Q: What are the target and the starting design?

A: The target sequence comes from a Flavobacteriales histidyl-tRNA synthetase: MKYTRLTKEQFEELHPEFTNFLATQSIDKAEWDKIKVEKPEVAEQELDVFSDLIWEGVLSKAEYLEHFSKNHIFLFQAFDTYVQSIVLKTLVTDVDFLTKEGLQWLSDNMFTETIEMKVGKKVFTEERNASVFALIQQGAFLSDGQLFKQINSIIES

The starting design is a 76-residue minibinder: GKTKYRVLAFRFNGNLVVLLLDEDGNNVPLGSAALVDEDDEDDEDKYTLIFEAEDDGEARIAADVSVFIFLARLSQ

A model of the two together, with the target as the first chain:
Amino acid sequence: MKYTRLTKEQFEELHPEFTNFLATQSIDKAEWDKIKVEKPEVAEQELDVFSDLIWEGVLSKAEYLEHFSKNHIFLFQAFDTYVQSIVLKTLVTDVDFLTKEGLQWLSDNMFTETIEMKVGKKVFTEERNASVFALIQQGAFLSDGQLFKQINSIIES
Amino acid sequence: GKTKYRVLAFRFNGNLVVLLLDEDGNNVPLGSAALVDEDDEDDEDKYTLIFEAEDDGEARIAADVSVFIFLARLSQ
């Protein structure tokens, strides 16, 4: 298995997609019910392969990721061969980016000397989607990229 | 063992908001999830799922799939 197994509840939500996945292998519902009983190791493998296919879809569409902590914000844009990052660090001790107050303060102070901003680029040394998944495992989360785009447009202006 | 988590995804003032709650109702940090109170009732497009995971780390990874499901459904 390349990534992680979906939760039971996620399989239930993706039941139409799972049914289509089985149908591409000429497995209808009756045959699937039979496999689950008679060949449980094959059934588990089907769940693993489907989970990896869903993850490949998630990761392939993952263009922006974010990781917020108390005093750091990591913003990522993942391209085919590299990731570009913007890292914001508060230099004041009474700001917490995990709170509404901290984020409002950031909005008011982002381009002041109280925020350290670093831009970076890292070329992938392995497959793109494996690299993006590693970011998720380290605490990054999928985003629509609004903050990255806002900051990047100002930097490039 | 596994415990229950709840993921919530919705849009508020055009921003994607994602919250992950543990079994006791405490926020599990996901980054930008702290922008909006959960009790805000003016967002009509909400996604929620209760699921089981071994720990907060596993739950965070699973929550990314739920965000994908939510975003795919909004594009319908």

All structures and effects on binding here come from computation, not experiment.

Q: Where do the two meet?

A: The binder's helix lies across a largely hydrophobic target surface that includes Trp55, Val58, Ile136, Phe141 and Leu142. It also reaches the target's polar Gln10 and Glu13, while binder strands and loops touch the edges.

Q: What happens in the first trial, with phenylalanine in place of the binder's Leu35, leucine in place of Asp64 and tyrosine in place of Phe68?

A: Predicted binding is stronger, and this becomes the parent sequence. On the helix, Leu64 gives up aspartate's hydrogen bond to the target's Leu142 backbone but adds contact with Trp55; an uncharged side chain probably suits these greasy surroundings. Tyr68 keeps the same partners, and loop residue Phe35 reaches the target's Thr99 and Lys100 besides Leu103. Binder Arg60 also gains a hydrogen bond to the target's Ile136 backbone. No edit can be credited alone.

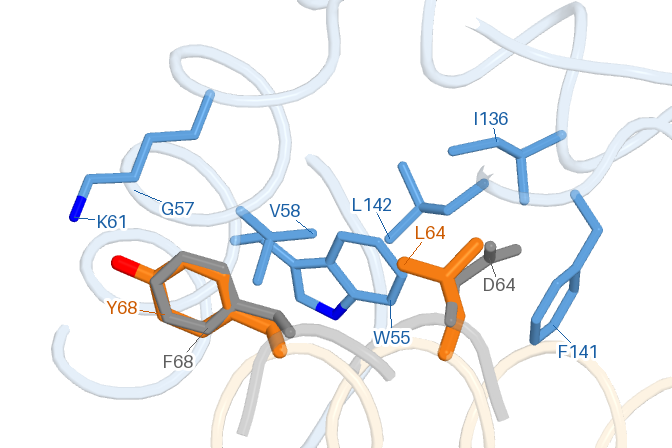
Leu64 and Tyr68 near target Trp55, Val58 and Phe141, with old side chains gray, new ones orange and target residues blue. Here and below, any dashes link polar atoms that lie close in one sampled model; the text counts only contacts that most of the models share.

Q: And aspartate in place of Asn15, aspartate in place of Tyr47 and glutamine in place of Arg73?

A: Predicted affinity falls sharply, with no reliable docking. In the parent, strand residue Tyr47 and helix residue Arg73 both bond to the target's Glu13. Removing a positive charge and adding negative ones near target Glu13 and Asp144 plausibly causes repulsion.

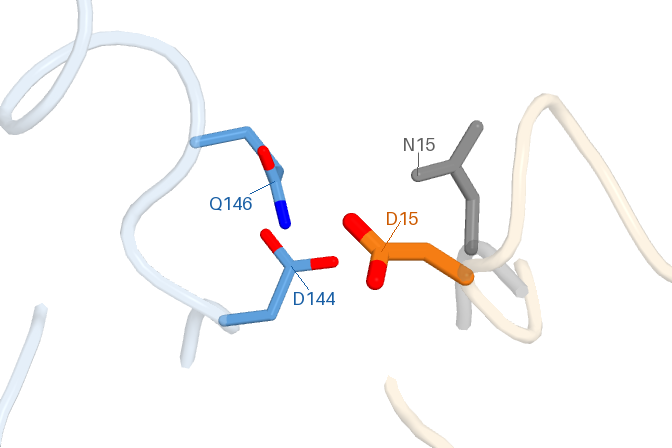
Aspartate in place of Asn15 near target Asp144 and Gln146, overlaid on the earlier pose.

Q: What about serine in place of Ala33 and leucine in place of Ala72?

A: The modelled interface improves greatly, and both edits are carried forward. Ser33, in a loop, loses alanine's contact with the target's Phe68. Leu72 reaches target Glu17, which alanine did not, and binder Tyr68 and Ile69 gain contacts, although Tyr47 releases target Glu13. The helix may be better seated.

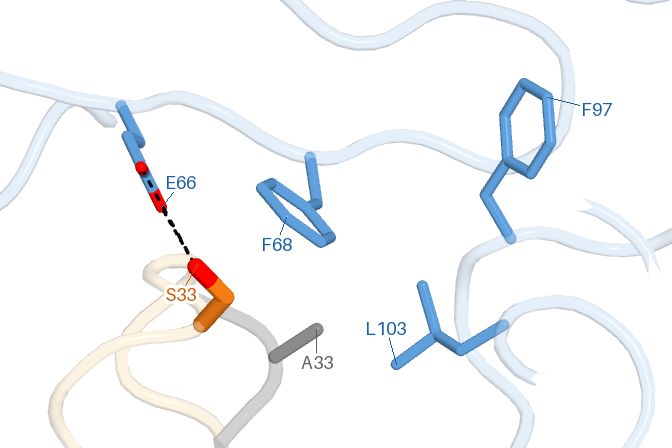
Serine in place of Ala33, with target Glu66, Phe68, Phe97 and Leu103.

Q: Alanine in place of Ser66, with asparagine in place of Leu72?

A: This comes out behind in the prediction. Ala66 cannot make serine's hydrogen bond to the target's Gln10, and polar Asn72 loses the contact with Glu17. Either loss could loosen the helix.

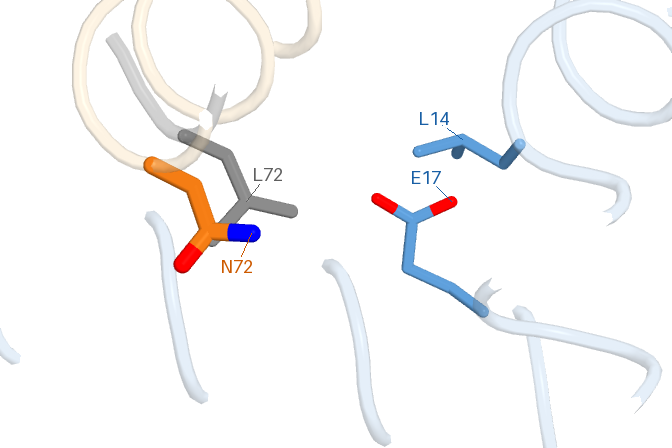
Asparagine in place of Leu72, near target Leu14 and Glu17.

Q: How do glutamine in place of Leu49, leucine in place of Arg60 and methionine in place of Leu64 fare?

A: The modelled interaction gets weaker. Strand residue Gln49 loses the target's Glu13, and Met64 loses Trp55. Leu60 still touches target Phe141, but its side chain cannot hydrogen-bond to the Ile136 backbone.

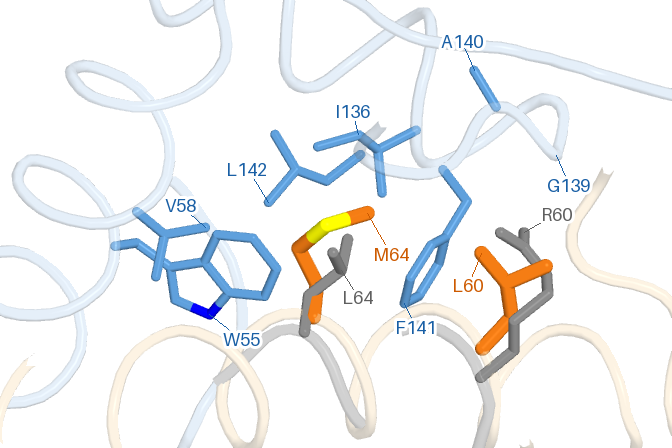
Met64 and Leu60 as replacements, near target Trp55, Ile136 and Phe141.

Q: Suppose the trial has tyrosine in place of Leu49, methionine in place of Leu64 and alanine in place of Tyr68?

A: Predicted binding is much weaker, and the binder's placement is uncertain. Tyr68 covers the target's Ile54, Gly57, Val58 and Lys61 in the parent. Alanine is probably too small for that, though the other edits may contribute.

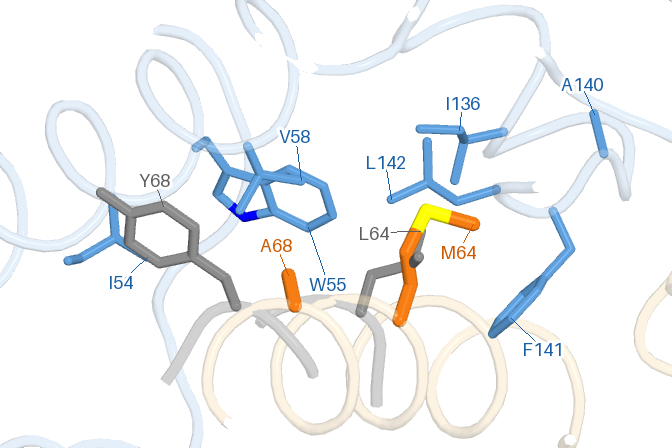
Met64 and Ala68 as replacements, near target Ile54, Trp55 and Val58.

Q: What of isoleucine in place of Ala34, tyrosine in place of Leu64 and alanine in place of Ser66?

A: The modelled interface deteriorates. Loop position 34 makes no lasting contact either way. Bulky Tyr64 reaches the target's Val58 and Leu65 but leaves Trp55, and Ala66 again forfeits the Gln10 bond. Binder Ser32 also loses its hydrogen bond to target Glu66.

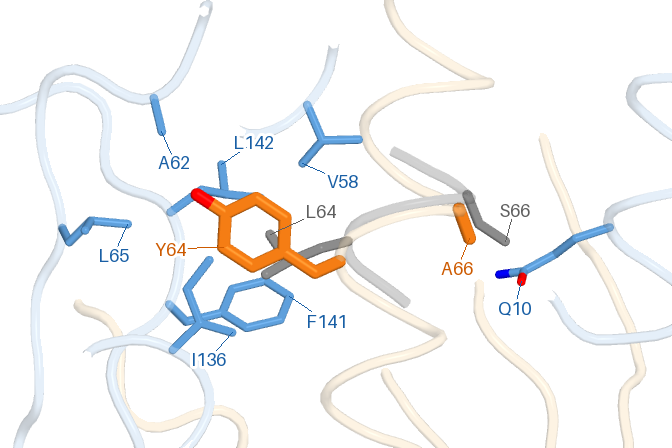
Tyr64 and Ala66 as replacements, with target Gln10, Val58 and Leu65.

Q: And tyrosine in place of Phe51, with asparagine in place of Leu72?

A: Predicted affinity falls steeply, leaving no trustworthy complex. The parent's Phe51, on a strand, rests against target Thr7 and Glu9, where an added hydroxyl may fit poorly. Asn72 also removes the leucine beside target Glu17, so the cause is unresolved.

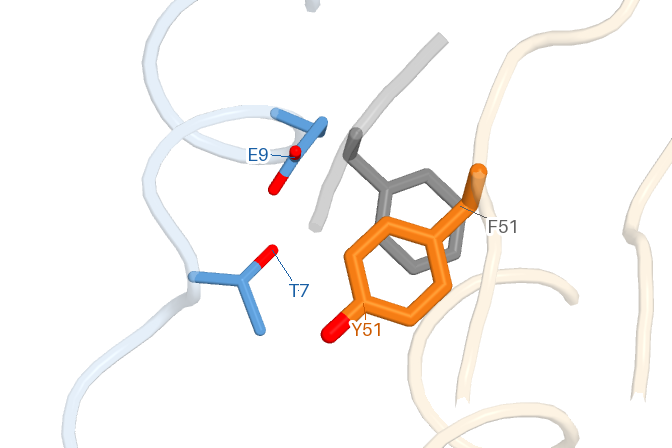
Tyrosine in place of Phe51, beside target Thr7 and Glu9.

Q: What do valine in place of Ile61 and leucine in place of Ile69 do?

A: They come out far behind in the prediction, without a dependable pose. In the parent's helix, Ile61 meets target Trp55 and Gln137, and Ile69 meets Gln10, Glu13 and Leu14. Both replacements are hydrophobic, suggesting that length or branching matters.

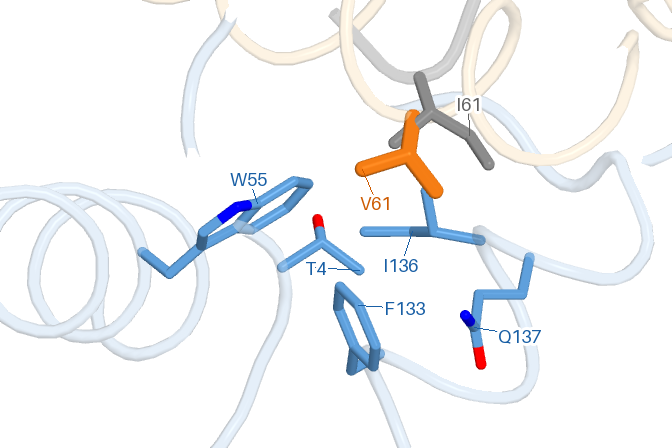
Valine in place of Ile61, near target Trp55, Phe133 and Gln137.

Q: Next, glutamine in place of Glu52, alanine in place of Leu72 and histidine in place of Arg73?

A: The modelled interaction gets much weaker, and no clear arrangement emerges. Strand residue Glu52 only grazes the target. The parent's Leu72 and Arg73 both engage target Glu17, and shorter, mostly uncharged histidine is unlikely to preserve arginine's salt bridge.

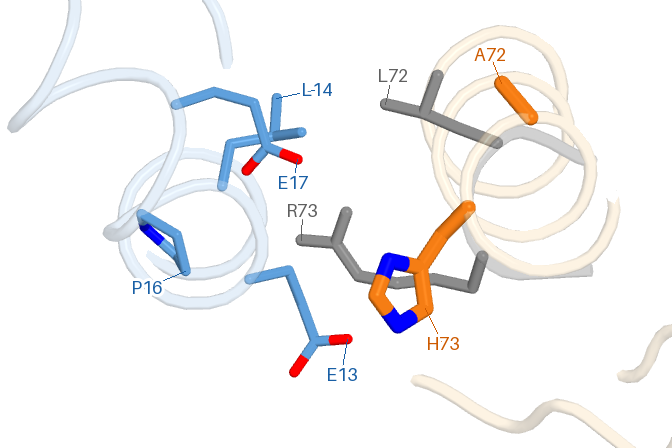
His73 and Ala72 as replacements near target Glu13 and Glu17, overlaid on the earlier pose.

Q: How about aspartate in place of Glu52, threonine in place of Tyr68 and phenylalanine in place of Leu72?

A: Predicted binding is far weaker, again with uncertain placement. Threonine probably cannot match tyrosine's coverage around the target's Val58, and a rigid ring may fit worse than leucine beside Glu17.

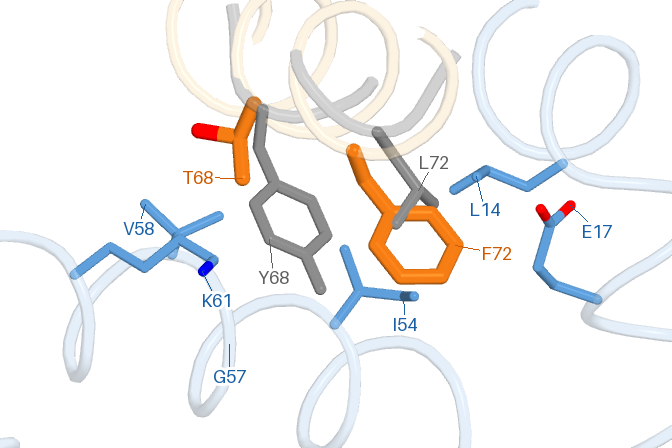
Thr68 and Phe72 as replacements near target Glu17, Ile54 and Val58, overlaid on the earlier pose.

Q: Glutamine in place of Gly31, with arginine in place of Ile50?

A: The modelled interface deteriorates badly. Loop residue Gln31 gains contact with the target's His67 and a backbone hydrogen bond to its Phe68, while strand position 50 stays peripheral. However, binder Arg60 loses target Ile136, Gly139 and Phe141, which may outweigh those gains.

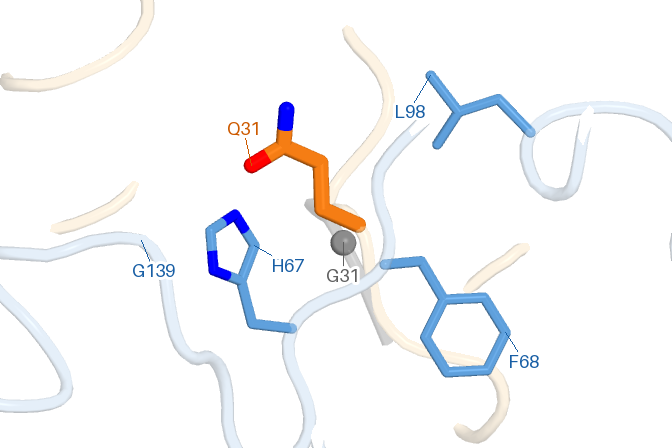
Glutamine in place of Gly31, near target His67 and Phe68.

Q: What follows from alanine in place of Ser66 and methionine in place of Ile69?

A: Predicted affinity drops a long way. Ala66 loses the hydrogen bond to target Gln10, and Met69 keeps Glu13 and Leu14 but also lets go of Gln10. That glutamine looks like an important anchor, though binder Ser32 loses its bond to target Glu66 too.

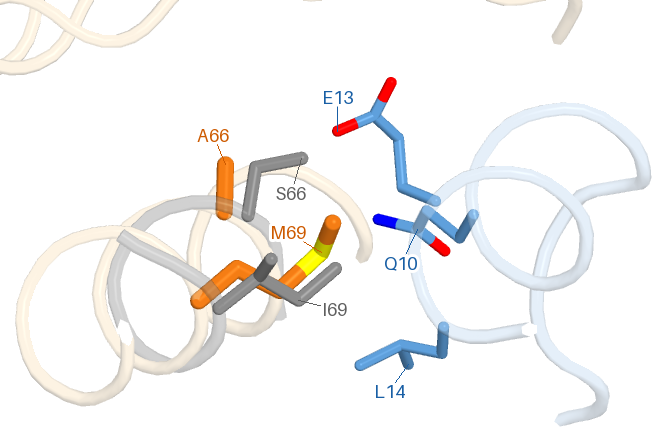
Met69 and Ala66 as replacements, beside target Gln10, Glu13 and Leu14.

Q: And valine in place of Leu30, leucine in place of Phe35 and phenylalanine in place of Tyr47?

A: This trial comes out far behind in the prediction. Loop residue Val30 still touches target Phe141, and Phe47, like the tyrosine, only brushes Glu13. Leu35 meets target Lys100 and Leu103, whereas Phe35 has no persistent contact in this parent. The likelier cost is indirect: binder Ser32 and Arg60 lose their hydrogen bonds.

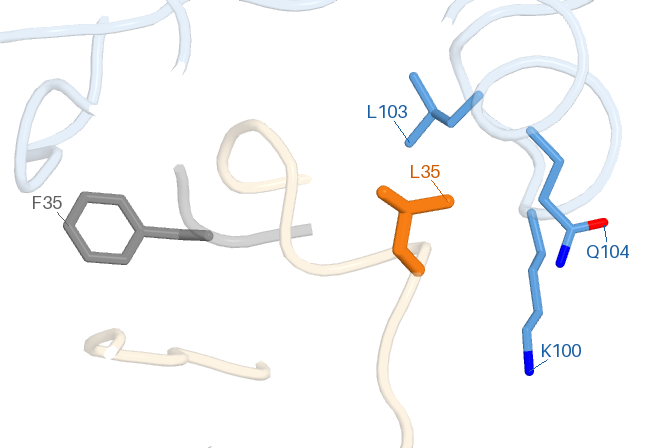
Leucine in place of Phe35 near target Lys100 and Leu103, with the old binder overlaid on the new pose.

Q: What about phenylalanine in place of Tyr68 and glutamate in place of Leu72?

A: Predicted binding is weaker. The binder's Phe68 loses target Ile54. Glu72 leaves target Glu17 for Lys61, perhaps through like-charge repulsion, and binder Arg73 switches its salt bridge from Glu17 to Glu13.

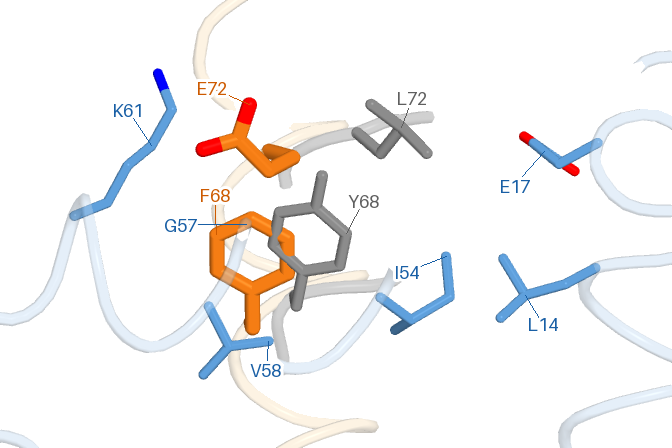
Phe68 and Glu72 as replacements, with target Glu17, Ile54 and Lys61.

Q: Tyrosine in place of Leu30, tyrosine in place of Leu49 and lysine in place of Arg60?

A: The modelled interaction gets far weaker. Tyr30 keeps target Phe141, and Tyr49 hydrogen-bonds to the target backbone at Glu9 and Gln10, but binder Phe51 loses Glu9. Lys60 loses the bond to target Ile136, suggesting that positive charge alone cannot replace arginine.

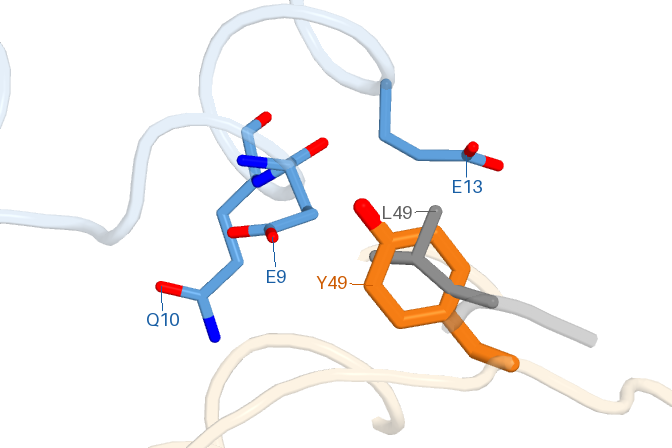
Tyrosine in place of Leu49, beside target Glu9, Gln10 and Glu13.

Q: How do serine in place of Arg60 and glycine in place of Ala62 fare?

A: Predicted affinity falls heavily, with no credible docking. Serine is probably too short to reach the target's Ile136. Glycine could keep Ala62's backbone bond to target Gln10, but may destabilize the helix.

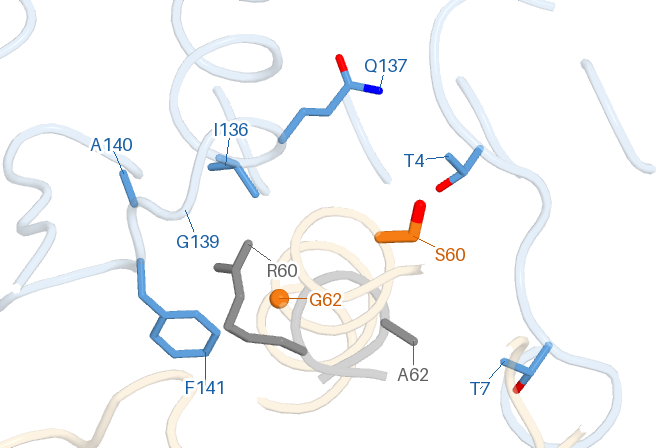
Ser60 and Gly62 as replacements near target Thr7, Ile136 and Phe141, overlaid on the earlier pose.

Q: And arginine in place of Leu19, serine in place of Ala34 and serine in place of Gly57?

A: The modelled interface improves, and these edits enter the parent sequence. Strand residue Arg19 and loop residue Ser34 make no lasting target contact, and helix residue Ser57 only skims target Gln137. Binder Tyr47 regains its hydrogen bond to target Glu13, but the edited residues' contacts do not explain the gain.

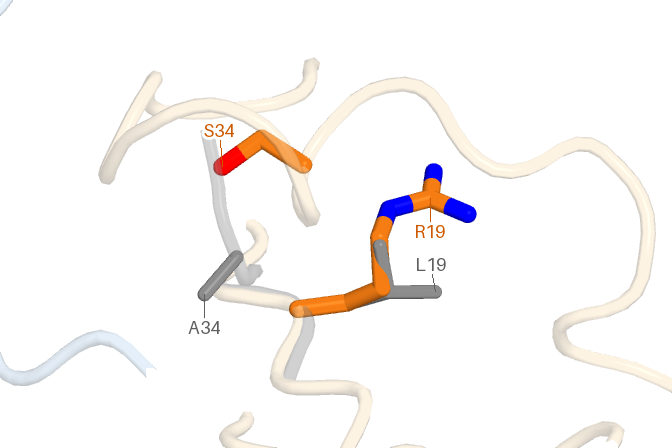
Ser34 and Arg19 as replacements, with the old binder overlaid on the new pose and no target residue close enough to draw.

Q: Which design is best overall?

A: That one, which has a confidently modelled interface and far stronger predicted binding than the start: GKTKYRVLAFRFNGNLVVRLLDEDGNNVPLGSSSFVDEDDEDDEDKYTLIFEAEDDSEARIAALVSVYIFLLRLSQ

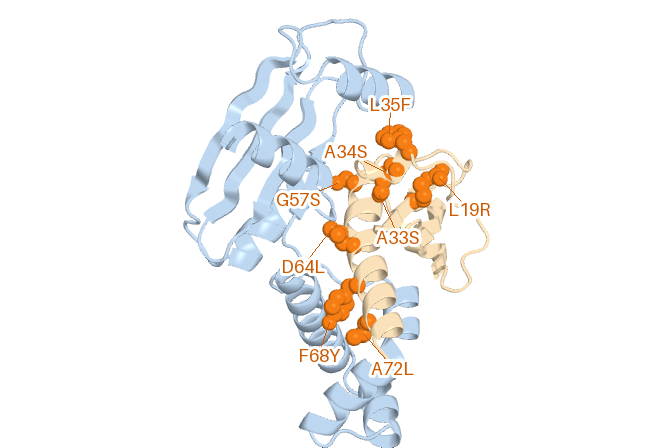
The final complex, with the target pale blue, the binder pale orange and side chains that differ from the start as orange spheres.

Q: What does this target want from a binder?

A: Edits always come in groups, so preferences at single positions are inferences. The predictions favor a helix with well-fitted hydrophobic side chains: Ile61, Leu64 and Val65 against target Trp55, Tyr68 over Val58, and Ile69 against Leu14. Leucine is also favored at 72, although its contact with target Glu17 is not evident in the final model.

Around these, the predictions favor polar anchors: Arg60 to the target's Ile136 backbone, Ser66 to Gln10, Arg73 to Glu17, Tyr47 to Glu13 and Ser32 to Glu66. Binder Leu49 and Phe51 cover target Glu9. They disfavor acidic residues facing the target's glutamates, small side chains at 68, reshaped isoleucines, and edge contacts gained at the expense of Arg60's hydrogen bond.